Editing a minibinder against the MazG catalytic core

The target is the NTP pyrophosphohydrolase MazG putative catalytic core domain-containing protein from Actinomycetes.

Target sequence: MTSDAARDLVAISAWLDAHNGTRDPEAITWARIAKVSEEHGEAVAAFIGATGQNPRKGVTHTLDDVVDELLDVAVTALGAVEHLRGNRGEALDLLAAKIARVADRTRHAPAVSPTAHPTAPTP

Starting binder: SEEKRKEKKQIIDAVRELGAAIKEARKNGVSEEELDKFFEKLVKGLDPEVRARLKFFFEHLKTISKYVPPEKFNLFLKALLDEIEND

Predicted complex (target, then binder):
């Protein structure tokens, strides 16, 4: 994660805080959390479009569009973390620590059936 | 883009209507079943991907609304609409 991305996340969160019509911390926290749900719905819609599930429209999206919407989920969630931490630029360091913990958990997880393990990972 | 702007307007309109319906249900004790029927009427005729997007959002709004203090619900909706509009 670059220092530019950390600065940009702070700027996004601070901008939303400055332009929010309320200063009630609990209401803002609920709204930041709810916004993640909205972005998740956009990712679902993008994959519906990528798989052509709307017979009227057919295929309207690509997997790159799905990736983009999932990254919007991530940016929105990290912006919420910045808000909860006072916009001090901590979100990416916290994310890095979280990723390390998850990776460590998967290395120490009980063995899964070998048939569930990918035999040819895609680059 | 034009498509992103149209999608943003759809969600803003939905948040306003769903928020008002949830607020009324909390005030009058309307069942979740009646809220669900309101939602189905709201999305009738919309494309499947729009219905799916709004369904996920509606389910989460219903859940969140159970825990938002009544006196803060309007502030919550305003903050959410502002964040969607300014995104």
């Amino acid at each position: 994660m670059t220092s530019d991305a950390a600065r940009d996340l702070v700027a996004i969160s601070a901008w939303l805080d400055a332009h929010n019509g309320t200063r009630d911390p609990e209401a803002i926290t609920w709204a930041r959390i709810a916004k993640v749900s909205e972005e998740h719905g956009e990712a679902v819609a993008a994959f519906i479009g990528a798989t052509g599930q709307n017979p009227r429209k057919g295929v309207t999206h690509t997997l790159d569009d799905v990736v983009d919407e999932l990254l919007d989920v991530a940016v929105t969630a990290l912006g919420a973390v910045e808000h909860l931490r006072g916009n001090r630029g901590e979100a990416l360091d916290l994310l890095a620590a979280k990723i390390a913990r998850v990776a460590d958990r998967t290395r120490h997880a009980p063995a899964v059936s070998p048939t569930a393990h990918p035999t040819a990972p895609t680059p | 883009s034009e498509e992103k702007r149209k999608e943003k307007k759809q969600i803003i309109d939905a948040v306003r209507e769903l928020g008002a319906a949830i607020k009324e249900a909390r005030k009058n004790g309307v069942s979740e079943e009646e809220l669900d029927k309101f939602f189905e009427k709201l999305v009738k005729g919309l494309d499947p991907e729009v219905r799916a997007r709004l369904k996920f959002f509606f389910e989460h709004l219903k859940t969140i609304s159970k825990y938002v203090p009544p006196e803060k619900f309007n502030l919550f909706l305003k903050a959410l609409l502002d964040e969607i509009e300014n995104d």

All structures and binding outcomes here are computed predictions, not measurements.

The first variant puts arginine in place of Lys72 and tryptophan in place of Phe76, both in binder helix 4. Lys72 forms salt bridges with target Asp24 and Glu26, while Phe76 packs against target Ala27, Trp30, Ala31 and Ala34. The result is a large predicted loss. The pose shifts, arginine keeps only Glu26, and tryptophan trades Ala27 and Ala31 for target Ile33. The larger ring may fit poorly, though either edit could be responsible.

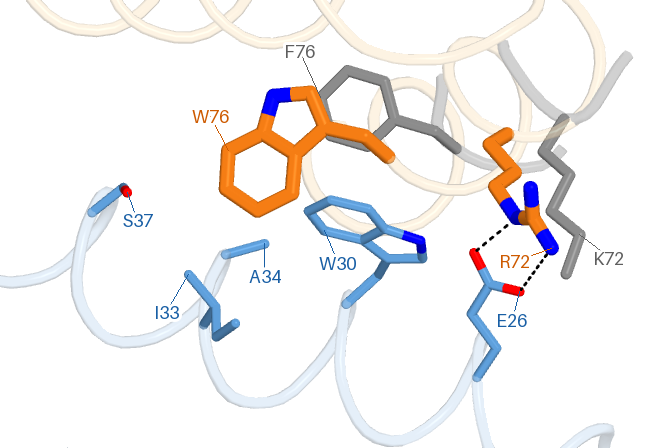
Arg72 and Trp76 near target Glu26, Trp30 and Ala34, with the old binder overlaid on the new pose, old side chains gray, new ones orange and target residues blue. Dashes in these pictures mark polar contacts in a single prediction; the text goes by what most predictions agree on, which may be fewer bonds.

Next come asparagine in place of Asp47, a loop residue that bonds with target Asn54, Arg56 and Lys57, and glutamine in place of Asn86, which touches target Trp15. The calculation strongly disfavors the pair. No reliable pose emerges, so losing the aspartate's charge is only a possible explanation.

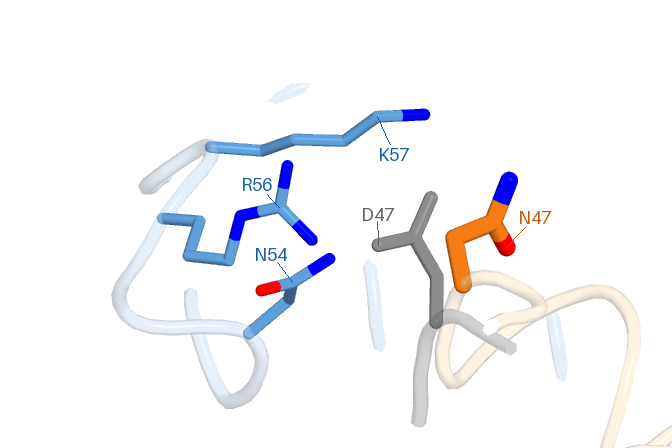
Asparagine in place of Asp47, with target Asn54, Arg56 and Lys57.

Another variant has lysine in place of Ile11, which grazes target Glu38 from helix 1, and aspartate in place of Ile84, which rests on target Lys35 from helix 4. It ranks worse. Lys11 pairs with target Glu42 but sits near Lys35, while Asp84 pairs with Lys35 but sits near Glu38. Repulsion may offset each new salt bridge.

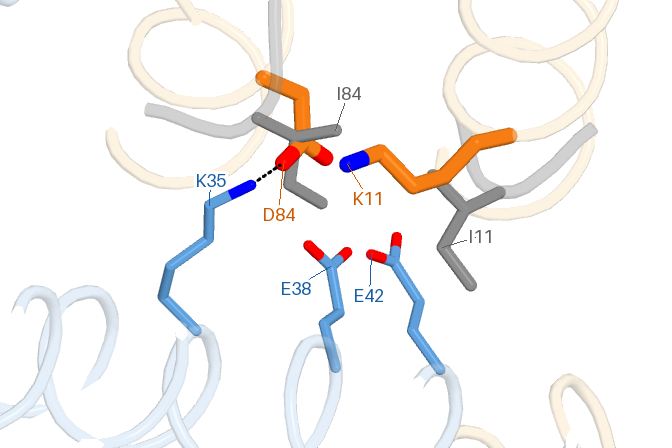
Lys11 and Asp84 with target Lys35, Glu38 and Glu42.

Methionine in place of Glu83 changes a helix 4 residue that touches target Leu16 and forms a salt bridge with target Arg32. This is expected to help, and the variant becomes the parent. Methionine packs against target Leu16, Ala31, Arg32 and Lys35. Arginine and lysine have long hydrocarbon stems, so nonpolar packing here probably outweighs the lost bridge.

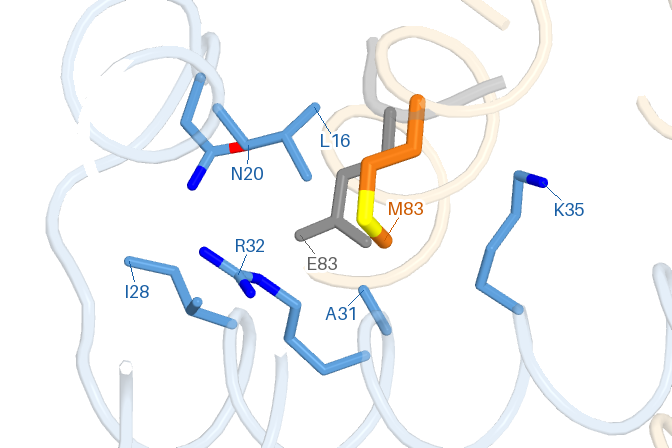
Met83 among target Leu16, Ala31, Arg32 and Lys35.

On that parent, arginine goes in place of Lys4, now without a steady target contact, and methionine in place of Ile84, now against target Lys35 and Glu38. A predicted gain follows, and both edits are carried forward. Arg4 makes no lasting contact, Met84 keeps the same partners, and binder Arg53 picks up target Ala45. A flexible methionine may fit better, but neither edit is tested alone.

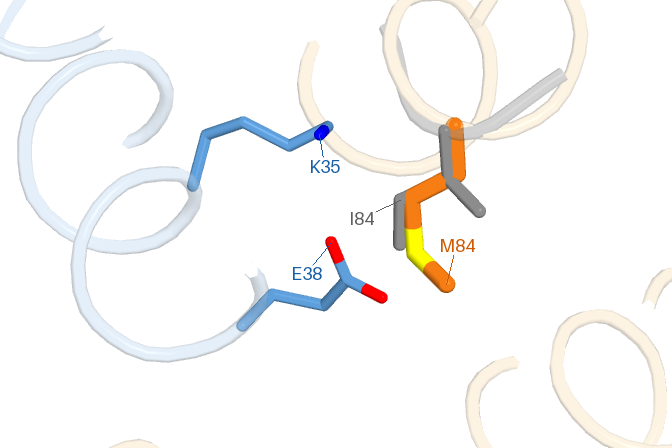
Met84 beside target Lys35 and Glu38.

Alanine in place of Lys78 comes with glutamate in place of Asp82. From helix 4, the lysine packs on target Gly21 and the aspartate hydrogen-bonds to that glycine's backbone. The variant ranks worse than the parent. Glu82 preserves the bond, but Ala78 only brushes target Thr22, so reduced packing on this loop may contribute.

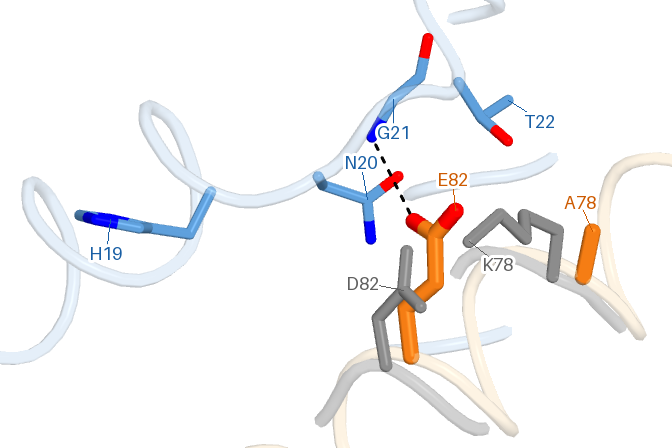
Ala78 and Glu82 near target Gly21 and Thr22.

Glutamate in place of Ala79 alters a helix 4 position in light contact with target Asn20, Thr22 and Ala31. The edit is expected to hurt. Glutamate does pack on Asn20 and Ala31 and bond to the target Gly21 backbone, but tucking a charge into this space may cost more than those contacts return.

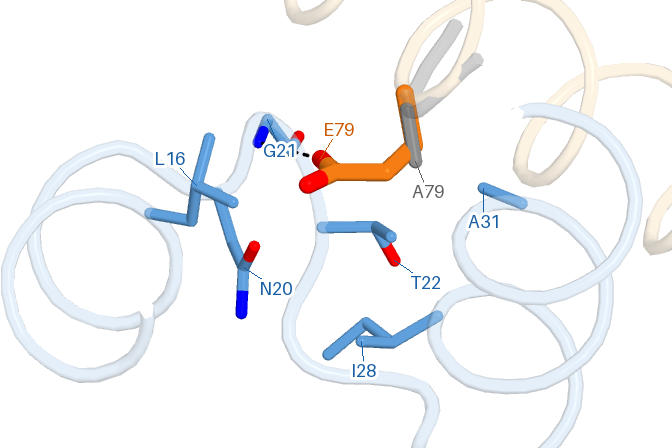
Glu79 near target Asn20, Gly21 and Ala31.

With lysine in place of Asn74, the edit falls on a helix 4 residue with no steady target partner. The calculation disfavors it. Lysine finds no partner either, and the small contact changes elsewhere offer no clear explanation.

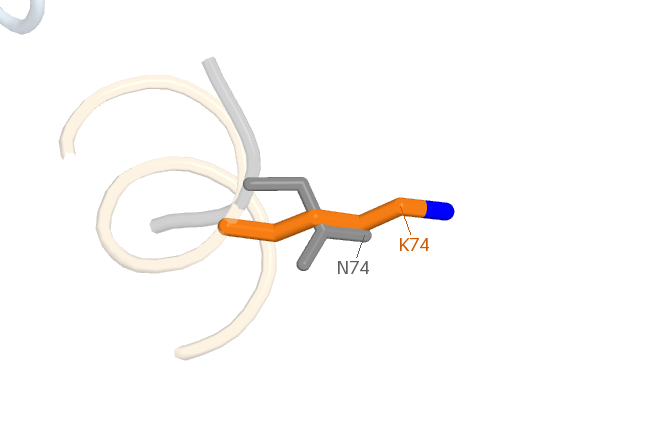
Lysine in place of Asn74, with no target residue close enough to draw.

Arginine in place of Lys8, in helix 1, also changes a residue without lasting target contact. It ranks about the same, and the parent stays. Arginine keeps the charge and likewise remains off the interface.

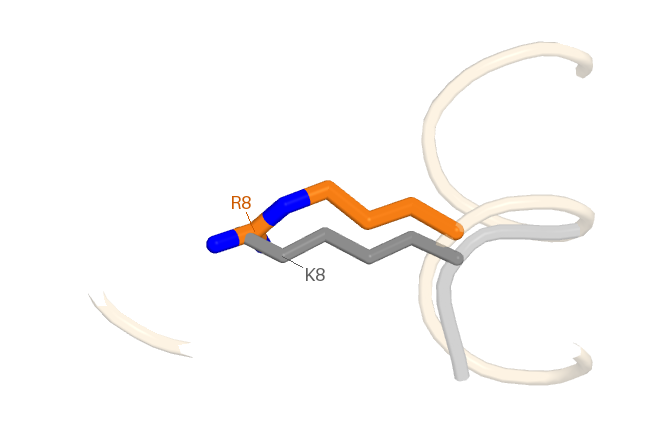
Arginine in place of Lys8, with no target residue near enough to show.

The next variant has leucine in place of Phe57, which lies on target Ala34, Ser37 and Glu38 from helix 3, and histidine in place of Phe76, the ring on target Ala27, Trp30, Ala31 and Ala34. This gives a predicted loss. Leucine keeps only Glu38, and histidine only Ala27 and Trp30. Both leave Ala34, and thinner nonpolar coverage is a plausible cause.

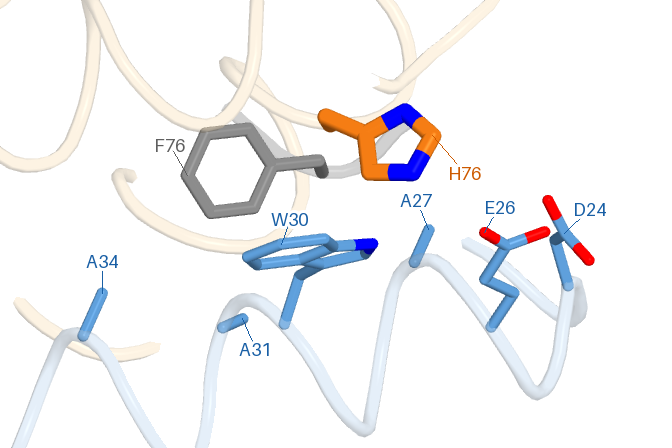
His76 near target Ala27, Trp30, Ala31 and Ala34.

Methionine in place of Arg53 is paired with glutamine in place of Lys72. Arg53, in helix 3, bridges to target Glu38 and Glu42, and Lys72 to target Asp24 and Glu26. The variant ranks far worse. Met53 packs on target Gly41 and Glu42, and Gln72 hydrogen-bonds to Asp24, but the salt bridges are gone. These acidic patches probably need positive partners.

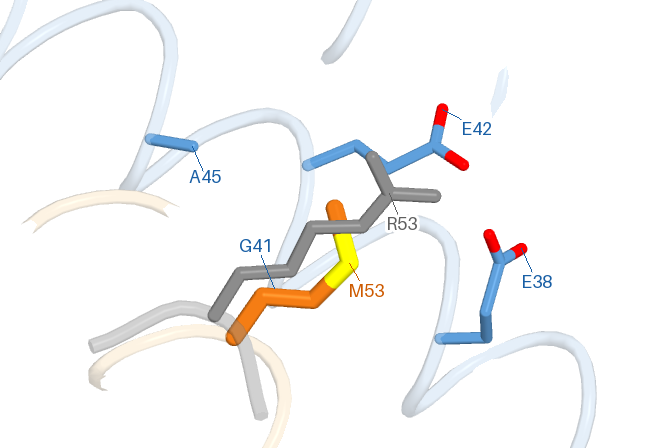
Met53 with target Glu38, Gly41, Glu42 and Ala45.

Within helix 3, glycine goes in place of Ala52, which grazes target Ile48, and arginine in place of Tyr67, which packs on target Trp30. Together they are expected to hurt badly. Gly52 has no steady contact, while Arg67 still lies against Trp30. Glycine may loosen the helix, and arginine may be a poorer partner for the tryptophan.

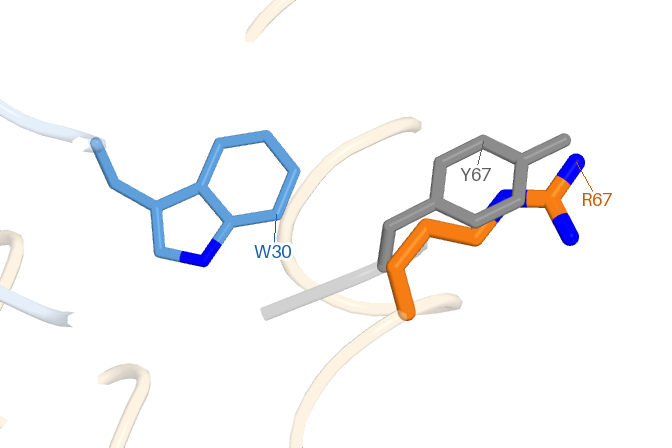
Arg67 against target Trp30.

Histidine in place of Glu49 accompanies methionine in place of Leu75. Glu49, early in helix 3, packs on target Ala45 and Ile48 and bonds with target Asn54 and Lys57; Leu75 touches target Thr22 and Asp24. The predicted loss is large. Methionine keeps leucine's partners, whereas histidine retains only Ala45, making the lost glutamate interactions the likelier cause.

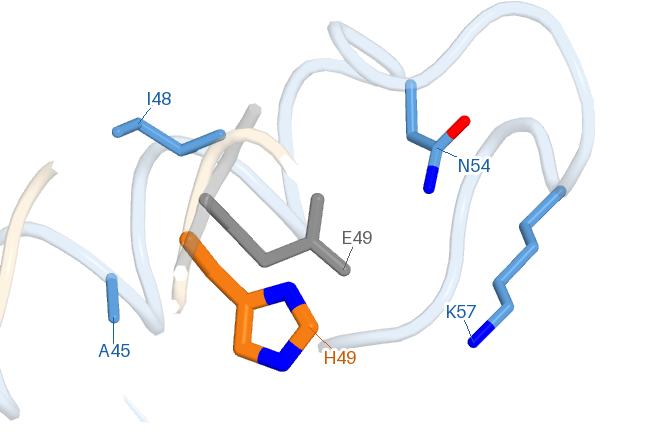
His49 with target Ala45, Ile48, Asn54 and Lys57.

Another variant uses leucine in place of Phe56, which meets target His40 and Gly41 from helix 3, and tyrosine in place of Phe76, on target Trp30 and the surrounding alanines. It is strongly disfavored by the calculation. Leu56 touches target His40 and Val44, and Tyr76 keeps all of phenylalanine's partners. The added hydroxyl may be awkward there, but the contacts do not explain so large a drop.

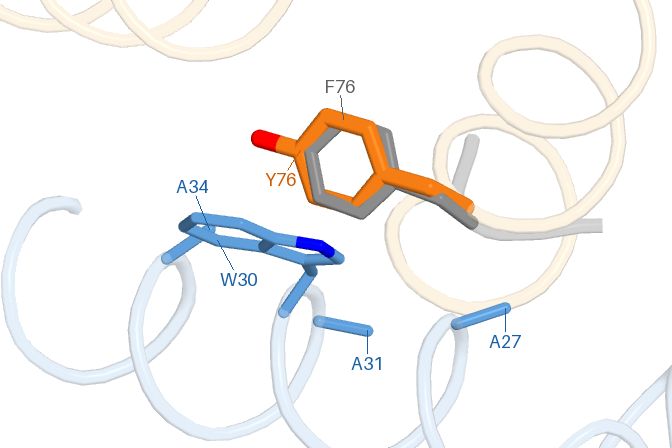
Tyr76 with target Ala27, Trp30, Ala31 and Ala34.

At the binder's C-terminus, threonine goes in place of Asn86, on target Trp15, and glutamate in place of Asp87, which pairs with target Lys35 despite nearby target glutamates. This ranks worse. Thr86 still touches Trp15, but Glu87 has no steady contact, suggesting that the terminal salt bridge is worth keeping.

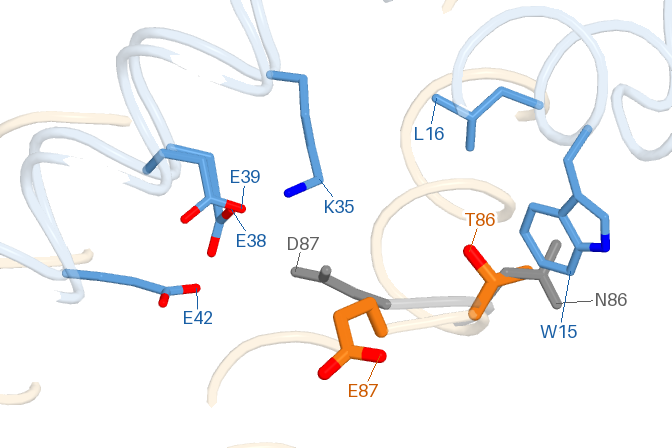
Thr86 and Glu87 with target Trp15, Lys35 and Glu38.

Phenylalanine in place of Leu80 comes with aspartate in place of Met84. In helix 4, Leu80 packs on target Ala34 and Lys35, and Met84 on target Lys35 and Glu38. A large loss is predicted. Phe80 extends to Glu38, and binder Arg53 loses its bridge to that residue. Asp84 again pairs with Lys35 while sitting near Glu38, so crowding and repulsion may both contribute.

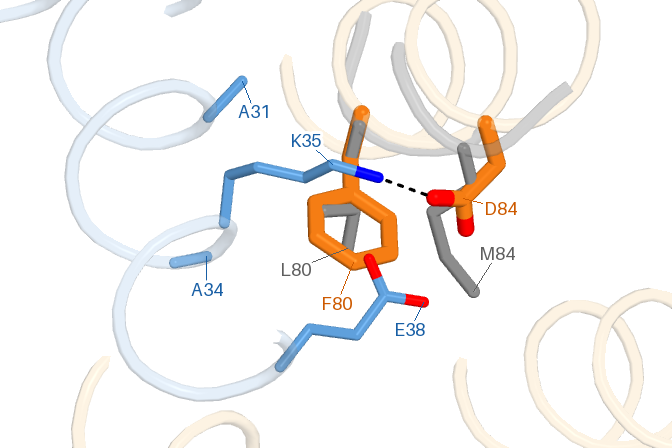
Phe80 and Asp84 near target Ala34, Lys35 and Glu38.

Isoleucine in place of Phe56 and methionine in place of Phe57 change neighboring rings, the first on target His40 and Gly41, the second on target Ala34, Ser37 and Glu38. The calculation favors this variant, and both edits are kept. Ile56 packs on target Ser37 and Val44, and Met57 on Ser37 and Glu38. Binder His60 gains target Ile33 and Ala34 and a hydrogen bond to Ser37. The slimmer pair may seat helix 3 better, although similar His60 contacts appear in losing variants too.

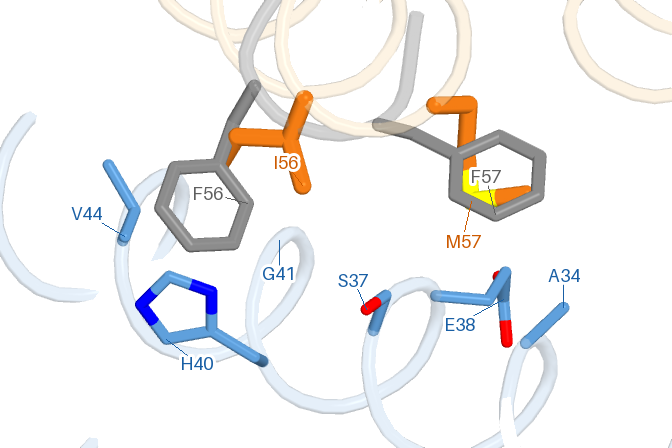
Ile56 and Met57 near target Ser37, Glu38 and Val44.

That variant is the best overall, carrying Arg4, Ile56, Met57, Met83 and Met84. It ranks far better than the start and has a confidently predicted interface.

Final binder: SEERRKEKKQIIDAVRELGAAIKEARKNGVSEEELDKFFEKLVKGLDPEVRARLKIMFEHLKTISKYVPPEKFNLFLKALLDMMEND

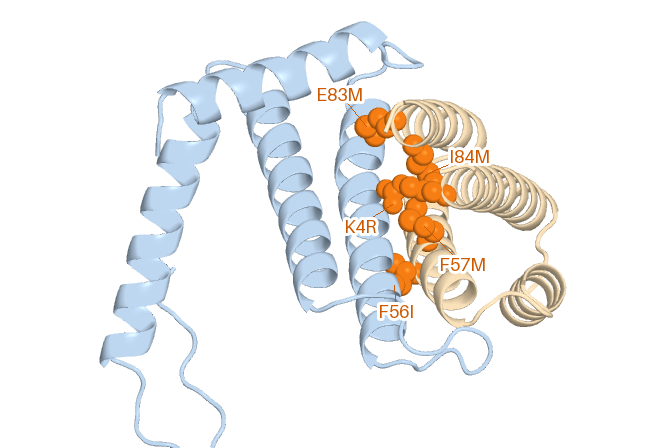
The whole final complex, with the target pale blue, the binder pale orange and side chains changed from the start as orange spheres.

For this target, the predictions favor a nonpolar core on binder helices 3 and 4, supported by matched charges. The best-isolated lesson is methionine rather than glutamate at binder position 83, against target Leu16, Ala31 and the stems of Arg32 and Lys35. The favored binder also has Leu80 and Met84 along target Lys35, Ile56, Met57 and His60 around target Ser37, and Tyr67 and Phe76 on target Trp30. Every variant replacing Phe76 ranks worse, though each includes another edit.

For charge, the predictions favor keeping binder Arg53 opposite target Glu38 and Glu42, Lys72 opposite target Asp24 and Glu26, Asp47 and Glu49 by the target's Asn54 to Lys57 loop, and Asp87 by target Lys35. They disfavor glutamate at binder position 79 and lysine at 74. With less certainty, because the edits come in pairs, they also disfavor aspartate at 84, glycine at 52, a bulky ring at 80 and shortening Lys78 to alanine.